The target is a YbaB/EbfC family DNA-binding protein from Kribbella: MEPSELRLGQELAALGLHNELERSLSAINAVQAELDALTATVVSPDRLIKVTIGAHGDIRELEFDPDVFRAQDPQGLATAILATLSEASTAMAGKIAARYDDLKERLS

The starting design is a 77-residue minibinder: SEEAEEELRKLLKKALKSLASIMKKNPEFGEIVYEELEEVLDRLEKVLKKLGVKDAEEFVEPPRKKLREIKEEAEEQ

The predicted pose of the binder on its target:
């Protein structure tokens, strides 16, 4: 057995995989930080409702123009809010998908 | 040899912690990370076997087991 030469080969191979794992982990952590900060903001068609949603399904902001309370009854307002939330979720899904595609290219 | 091995173990632990956190927040992102880590472990085992290390499977078994546990826990949600 040639322990010193075999161990050097093992160290070089482990170092190569170490560098690969470090690069992958760095890219993964960068995408995670981007997702943590990512927002999508959507405005309703009448521009009276503004929704901001985070990448984890969390609502960050819900703003109303005062005119929304004159424009709609309570049921209409609830429907408009849900529609605007749905549009924000769709926009966020697109942003997330773009980040995943970028990560897959960096990992390949 | 021991320094390189220890650094690799540290990085694997960090990666598994990141995967666990990501799986809770973003299962689709977690799946991408899971596949990457599985590939890294597979390549590591193959390299160690090619170099004649008899305990290659024992080296990668703990992180591989943890990797599968993280995925299984996420699927139960």
């Amino acid at each position: 057995m040639e322990p010193s030469e075999l161990r050097l080969g093992q160290e070089l191979a482990a170092l190569g995989l170490h560098n690969e794992l470090e690069r992958s982990l760095s890219a993964i952590n960068a995408v995670q930080a981007e997702l943590d900060a990512l927002t999508a903001t959507v405005v309703s068609p009448d521009r009276l409702i503004k929704v901001t949603i985070g990448a984890h399904g969390d609502i960050r902001e819900l703003e109303f123009d005062p005119d929304v309370f004159r424009a709609q009854d309570p049921q209409g307002l609830a429907t408009a809010i849900l529609a605007t939330l749905s549009e924000a979720s769709t926009a966020m899904a697109g942003k997330i998908a773009a980040r995943y595609d970028d990560l897959k290219e960096r990992l390949s | 040899s021991e320094e390189a091995e220890e650094e690799l173990r540290k990085l694997l632990k960090k990666a598994l912690k990141s995967l666990a956190s990501i799986m809770k927040k973003n299962p689709e992102f977690g799946e991408i990370v899971y596949e990457e880590l599985e590939e890294v472990l597979d390549r590591l085992e193959k390299v160690l076997k090619k170099l004649g290390v008899k305990d290659a499977e024992e080296f990668v078994e703990p992180p591989r087991k943890k990797l599968r546990e993280i995925k299984e826990e996420a699927e139960e949600q």

The site runs along a target helix from Gln10 to Asp36, where nonpolar Leu17, Leu21, Leu25 and Ile28 lie among polar and acidic neighbours. Target Tyr100, Leu103, Lys104 and Leu107 contribute another helical surface. The binder meets the site with two helices. Every structure and outcome here is a computed prediction, untested by experiment. Each variant is made from, and compared with, the baseline, meaning the best design so far.

## Variant 1: Positions 1 and 53

With Ser1 to Asn and Val53 to Thr, the predicted interaction weakens. In the baseline, these loop residues touch target Glu11 and Gln10 respectively, and Ser1 makes a backbone hydrogen bond. The variant cannot be placed reliably on the target, so its contacts offer no explanation. Both mutations are dropped.

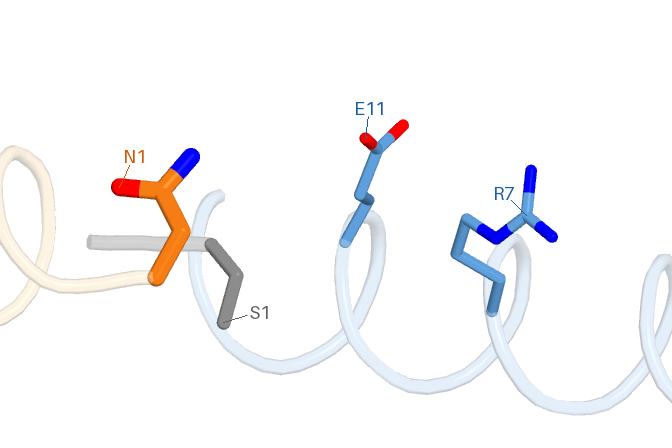
Binder Ser1 to Asn near target Arg7 and Glu11, with the old side chain gray, the new one orange and target residues blue. Throughout, dashed lines are the polar contacts of just the one model drawn; the discussion ignores those that don't recur across predictions.

## Variant 2: Position 18

Ser18 to Ile is predicted to favor complex formation. On the first helix, serine only grazes target Leu25 and Asn29, whereas isoleucine rests against Leu25. A larger, nonpolar side chain probably covers that leucine better. This becomes the baseline.

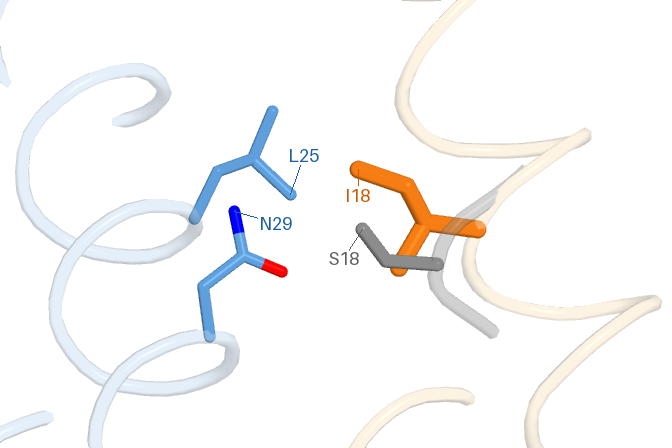
Binder Ser18 to Ile, with target Leu25 and Asn29.

## Variant 3: Position 28

With Glu28 to Asn, the modelled complex seems more loosely bound. Glutamate, early in the second helix, lies against target Tyr100. Asparagine hardly reaches the ring, and binder Glu36 also loses its packing against target Ser24. Losing the negative charge may matter, although no charged partner is evident. Glu28 stays.

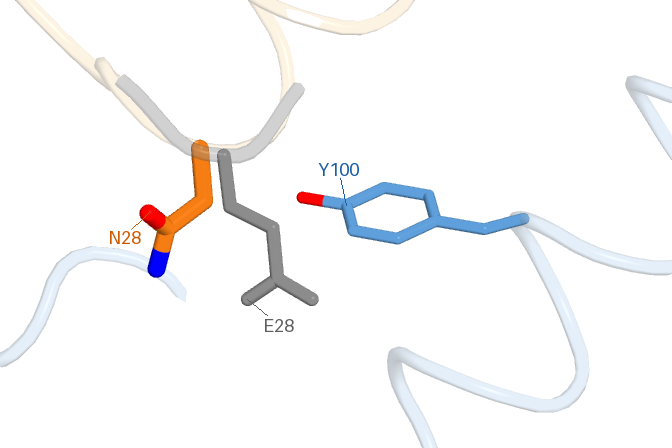
Binder Glu28 to Asn, with target Tyr100.

## Variant 4: Positions 7 and 29

Glu7 to Ile comes with Phe29 to Asn, and predicted affinity falls sharply. Glu7 only brushes target His18, but Phe29 nestles among target Ile28, Val31, Gln32, Leu35, Tyr100 and Leu103. The variant has no dependable bound arrangement. A small amide plausibly suits that largely nonpolar patch poorly, though the mutations are not tested separately. Neither is kept.

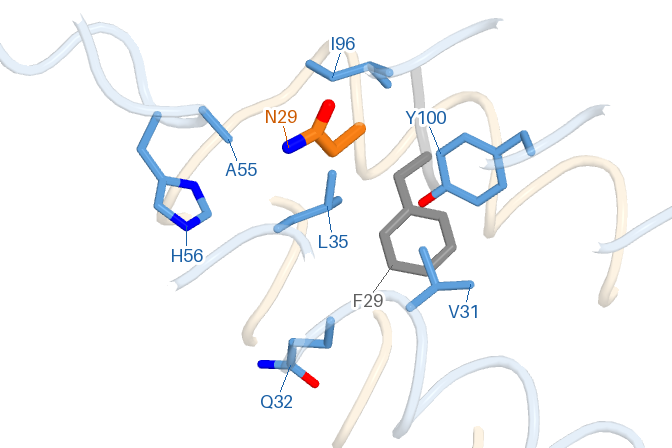
Binder Phe29 to Asn, with target residues including Val31, Gln32, Leu35 and Tyr100.

## Variant 5: Positions 39 and 40

In the variant with Glu39 to Arg and Val40 to Tyr, the predicted interaction is greatly strengthened. Neither original residue, midway along the second helix, holds a consistent target contact, and nor does Arg39. Tyr40, however, reaches target Leu17 and Leu21 and hydrogen bonds to the Leu17 backbone. Its ring and hydroxyl offer a likely explanation, but a contribution from Arg39 cannot be excluded. Both mutations enter the baseline.

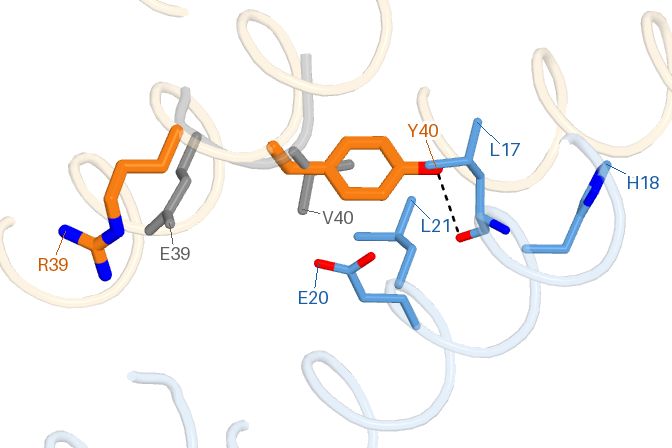
Binder Val40 to Tyr and Glu39 to Arg, with target Leu17, His18, Glu20 and Leu21.

## Variant 6: Positions 11 and 28

Leu11 to Tyr with Glu28 to Met is predicted to strongly disfavor complex formation. Leu11, on the first helix, spans target His18, Leu21, Glu22 and Leu25, of which tyrosine keeps only His18 and Leu21. Met28 still touches target Tyr100.

The binder also shifts. Its Asn26 loses a hydrogen bond to target Tyr100, and its Phe29 leaves target Ile28 and Gln32 while gaining Arg99. New contacts, including a hydrogen bond from binder Ser21 to target Gln32, apparently fail to compensate. Tyrosine's bulk, the lost charge or both could be responsible. The baseline stands.

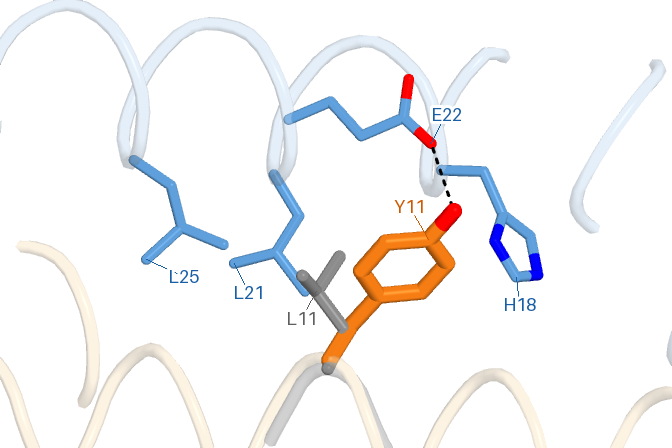
Binder Leu11 to Tyr, with target His18, Leu21, Glu22 and Leu25.

## Variant 7: Positions 18 and 36

With Ile18 to Leu and Glu36 to Tyr, the modelled complex seems more tightly bound. Position 18 trades target Leu25 for Ile28 and Asn29. Binder Glu36 sits near target Glu20, another negative charge, whereas tyrosine hydrogen bonds to it and retains the contacts with target Ser24 and Leu107. Replacing repulsion with a hydrogen bond probably helps, though either mutation may contribute. Both are carried forward.

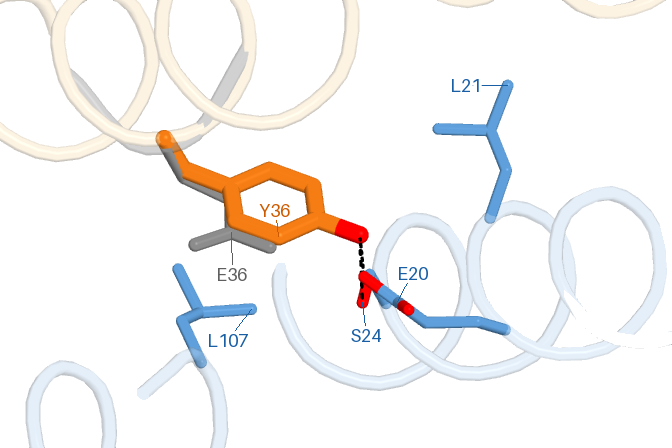
Binder Glu36 to Tyr, with target Glu20, Leu21, Ser24 and Leu107.

## Variant 8: Position 44

After Leu44 to Met, predicted affinity is maintained. Flexible methionine settles against target Leu17, which leucine only skims, but binder Val47 loses its own contact there. This may amount to an even exchange, despite added contacts with target Gly9 and Glu11 elsewhere. Leu44 stays.

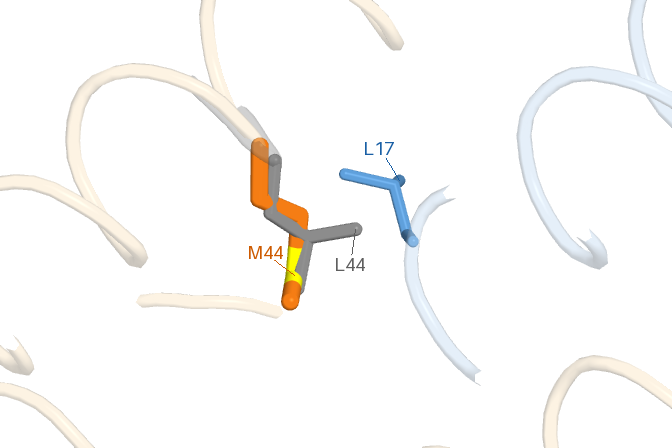
Binder Leu44 to Met, with target Leu17.

## Variant 9: Positions 50 and 51

In the variant with Lys50 to Asn and Leu51 to Tyr, the predicted interaction is preserved. At the end of the second helix, position 50 loses a backbone hydrogen bond with target Gln10. Position 51 keeps its Gln10 contact and adds target Leu6, Gly9 and Ala13. The effects may cancel or both be small, and neither mutation is kept.

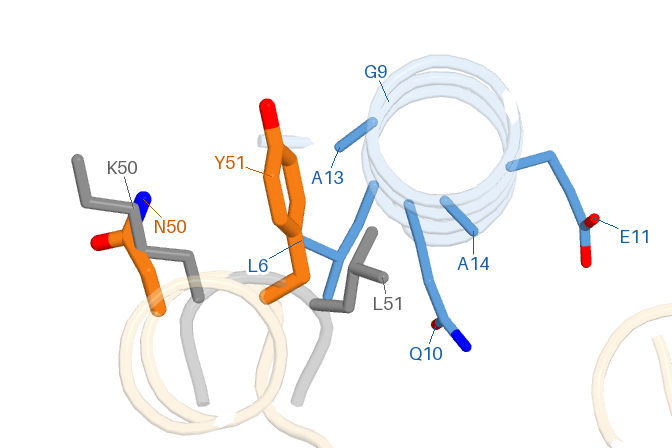
Binder Leu51 to Tyr and Lys50 to Asn, with target residues including Leu6, Gly9, Gln10 and Ala13.

## Variant 10: Position 51

Leu51 to Ser is predicted to leave complex formation unaffected. Serine still touches target Gln10 and adds a backbone hydrogen bond with it, while binder Leu44 closes on target Leu17. A large nonpolar side chain seems unnecessary here. The baseline is unchanged.

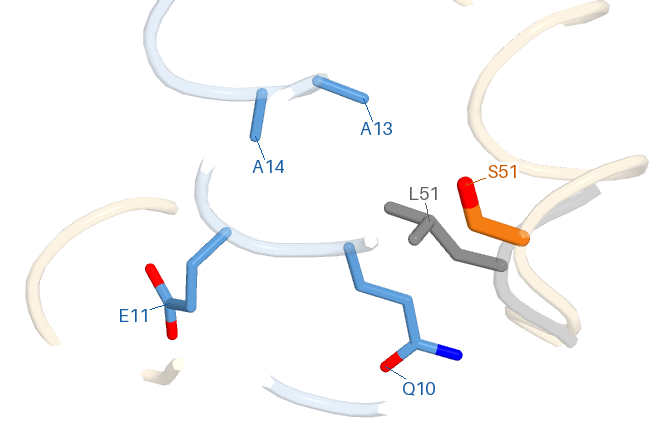
Binder Leu51 to Ser, with target Gln10, Glu11, Ala13 and Ala14.

## Variant 11: Position 12

With Leu12 to Ile, the modelled complex seems just as tightly bound. Isoleucine, which branches nearer the backbone, gives up most of leucine's contact with target Leu21, while binder Leu44 gains target Leu17. Coverage of Leu21 by binder Leu11 and Tyr40 may cushion the loss. Leu12 stays.

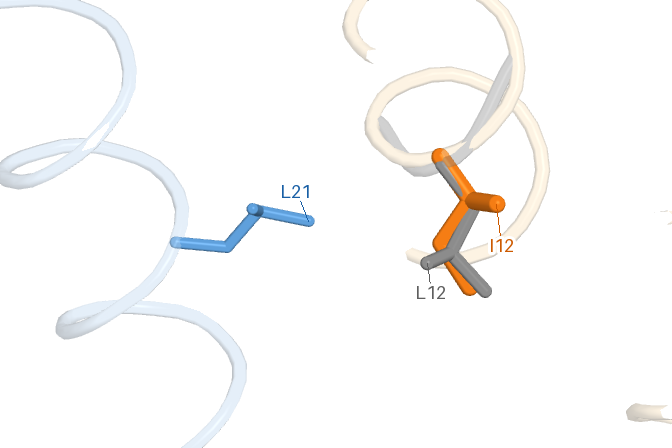
Binder Leu12 to Ile, with target Leu21.

## Variant 12: Position 51

Leu51 to Val leaves predicted affinity about level. The smaller valine meets target Gln10 as leucine does, and binder Leu44 again picks up target Leu17. This fits a tolerant position at the interface's edge. Leu51 remains.

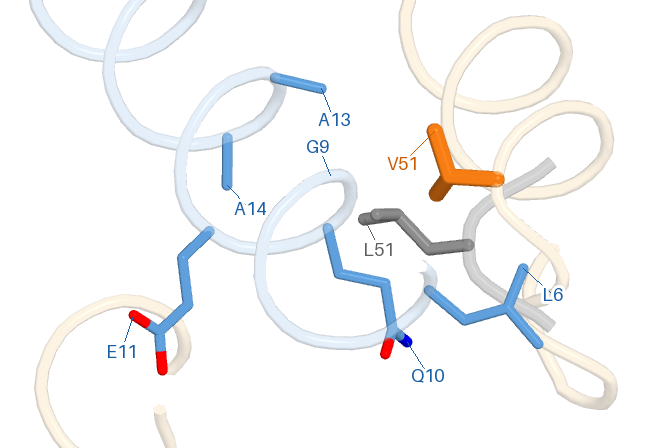
Binder Leu51 to Val, with target residues including Gly9, Gln10 and Ala13.

## Variant 13: Position 8

In the Leu8 to Gln variant, the computed interaction is preserved. Both side chains lie against target His18, and glutamine adds a hydrogen bond to it. Such a bond may only repay the cost of taking polar groups out of water. The mutation is not adopted.

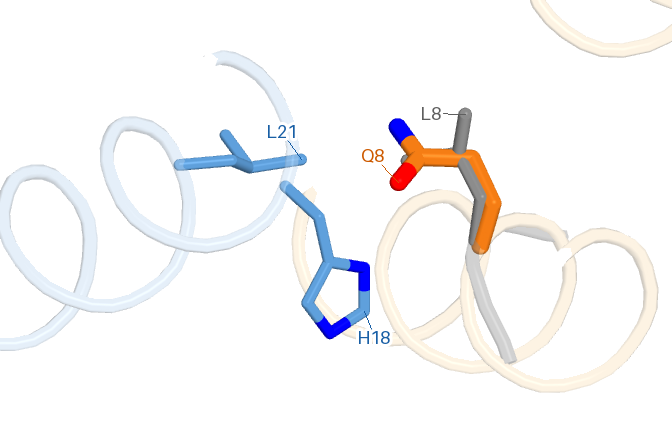
Binder Leu8 to Gln, with target His18 and Leu21.

## Variant 14: Position 11

Relative to the baseline, Leu11 to Arg has little predicted effect on complex formation. Arginine loses target His18 but keeps Leu21, Glu22 and Leu25, forming a salt bridge with Glu22. Elsewhere, binder Arg43 gains target Leu17 and binder Tyr40 loses target Glu20. Arginine's hydrocarbon stem probably stands in for leucine. Leu11 stays.

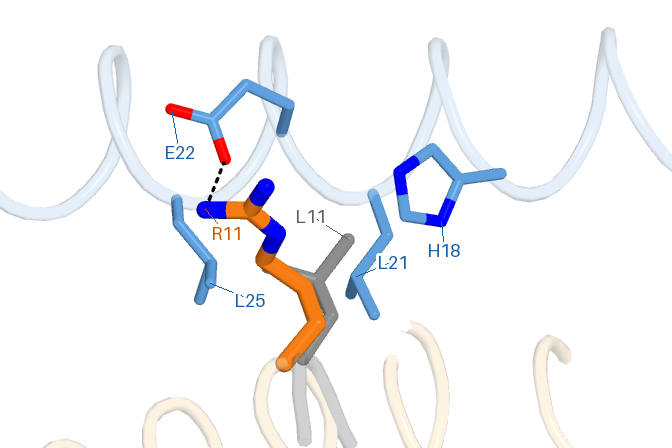
Binder Leu11 to Arg, with target His18, Leu21, Glu22 and Leu25.

## Variant 15: Position 37

With Leu37 to Val, the complex is expected to hold together about as tightly. Leucine makes only glancing contact with target Leu21, and valine has no lasting contact, so there is probably little to lose. The baseline keeps leucine.

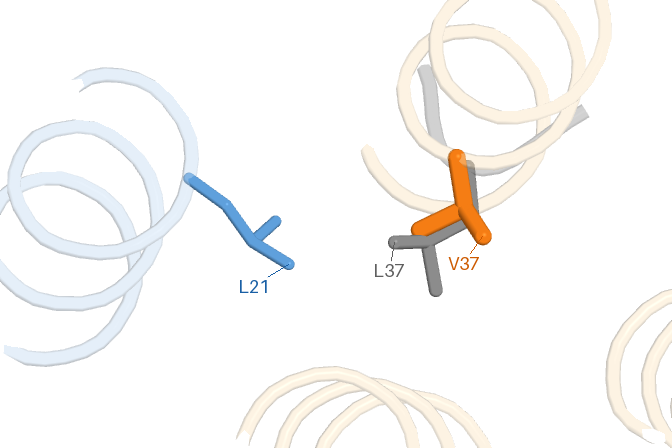
Binder Leu37 to Val, with target Leu21.

## Variant 16: Position 11

After Leu11 to His, predicted affinity holds steady. Histidine loses target Leu25, keeps Leu21 and hydrogen bonds to His18 and Glu22. Binder Leu51 also gains a backbone hydrogen bond with target Arg7. Polar gains may offset the lost nonpolar contact. The mutation is set aside.

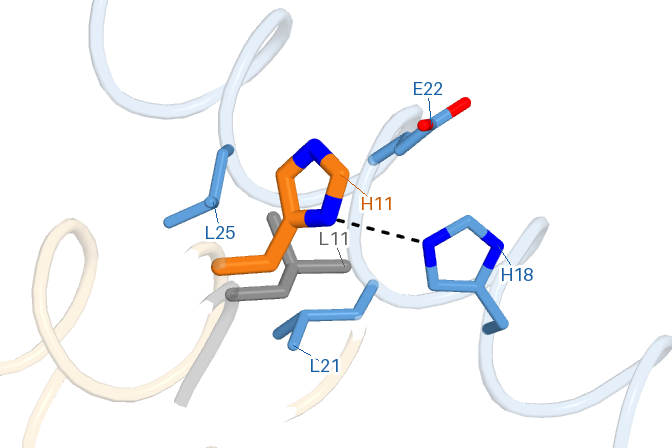
Binder Leu11 to His, with target His18, Leu21, Glu22 and Leu25.

## Variant 17: Positions 28 and 39

In the variant with Glu28 to Asp and Arg39 to Leu, the predicted interaction is preserved. Aspartate scarcely reaches target Tyr100, position 39 loses a faint contact with target Leu107, and binder Leu44 gains target Leu17. Aspartate is as short as the asparagine of variant 3, suggesting that charge matters more than reach, although the second mutation clouds the comparison. Neither is carried forward.

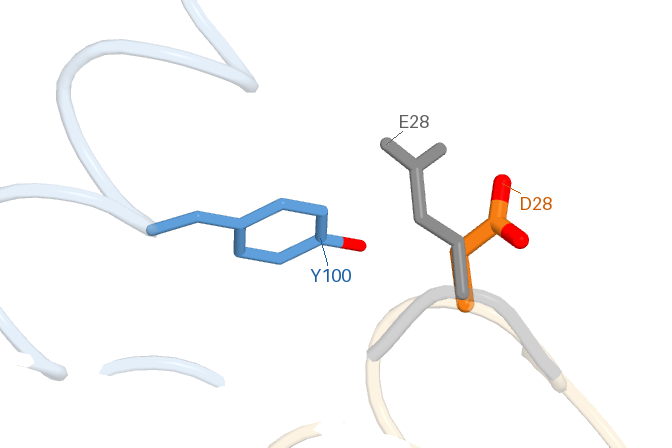
Binder Glu28 to Asp, with target Tyr100.

## Variant 18: Positions 8 and 47

Leu8 to Phe with Val47 to Ala is predicted to leave complex formation much as before. Phenylalanine keeps target His18 and adds Leu17, while alanine gives up target Ala14 and most of the Leu17 contact. Binder Leu44 gains target Leu17, and binder Leu51 loses its packing against target Gln10. Coverage seems mainly redistributed, and the baseline stands.

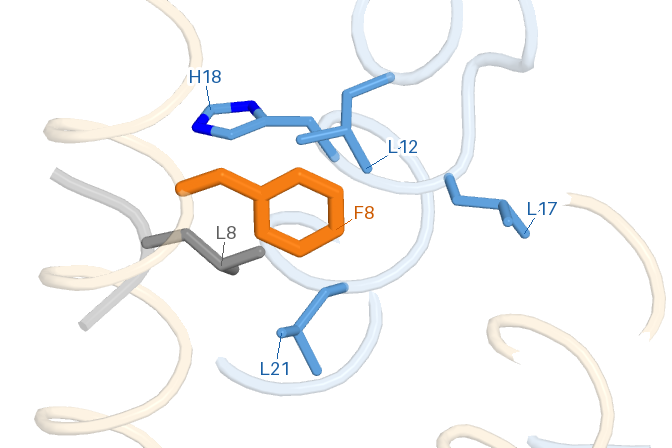
Binder Leu8 to Phe, with target Leu12, Leu17, His18 and Leu21.

## What the target wants

The best design is variant 7, which differs from the start by Ser18 to Leu, Glu36 to Tyr, Glu39 to Arg and Val40 to Tyr. Its interface is confidently modelled, and it is predicted to bind far better than the starting design.

Its sequence is: SEEAEEELRKLLKKALKLLASIMKKNPEFGEIVYEYLERYLDRLEKVLKKLGVKDAEEFVEPPRKKLREIKEEAEEQ

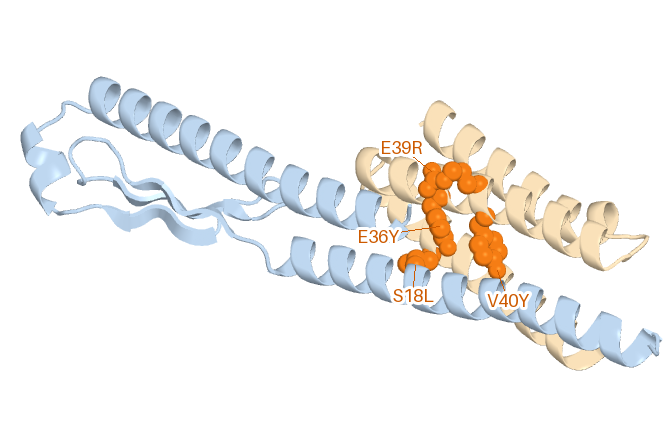
The final complex, with the target pale blue, the binder pale orange and side chains that differ from the start as orange spheres.

The predictions favor a binder that covers the target helix's nonpolar stripe and offers partners to the polar groups beside it. Binder Phe29 fills the patch between target Ile28, Leu35 and Tyr100, supported by binder Ile32 and Val33. Position 18 suits a nonpolar side chain such as isoleucine or leucine. Tyrosines at 36 and 40 combine packing with hydrogen bonds to target Glu20, Ser24 and the Leu17 backbone, although each arrives alongside another mutation. Binder Lys25 and Arg43 pair with target Asp36 and Glu20 respectively, and binder position 28 appears to prefer an acid.

Binder position 11 accepts leucine, arginine or histidine. Positions 8, 12, 37, 44, 47, 50 and 51 tolerate the mutations tried, and extra contacts there bring no clear predicted gain. The predictions argue against asparagine at 28. With less certainty, because the evidence comes from paired mutations, they also argue against a small polar residue at 29, tyrosine at 11, an acid facing target Glu20, and asparagine at 1 combined with threonine at 53.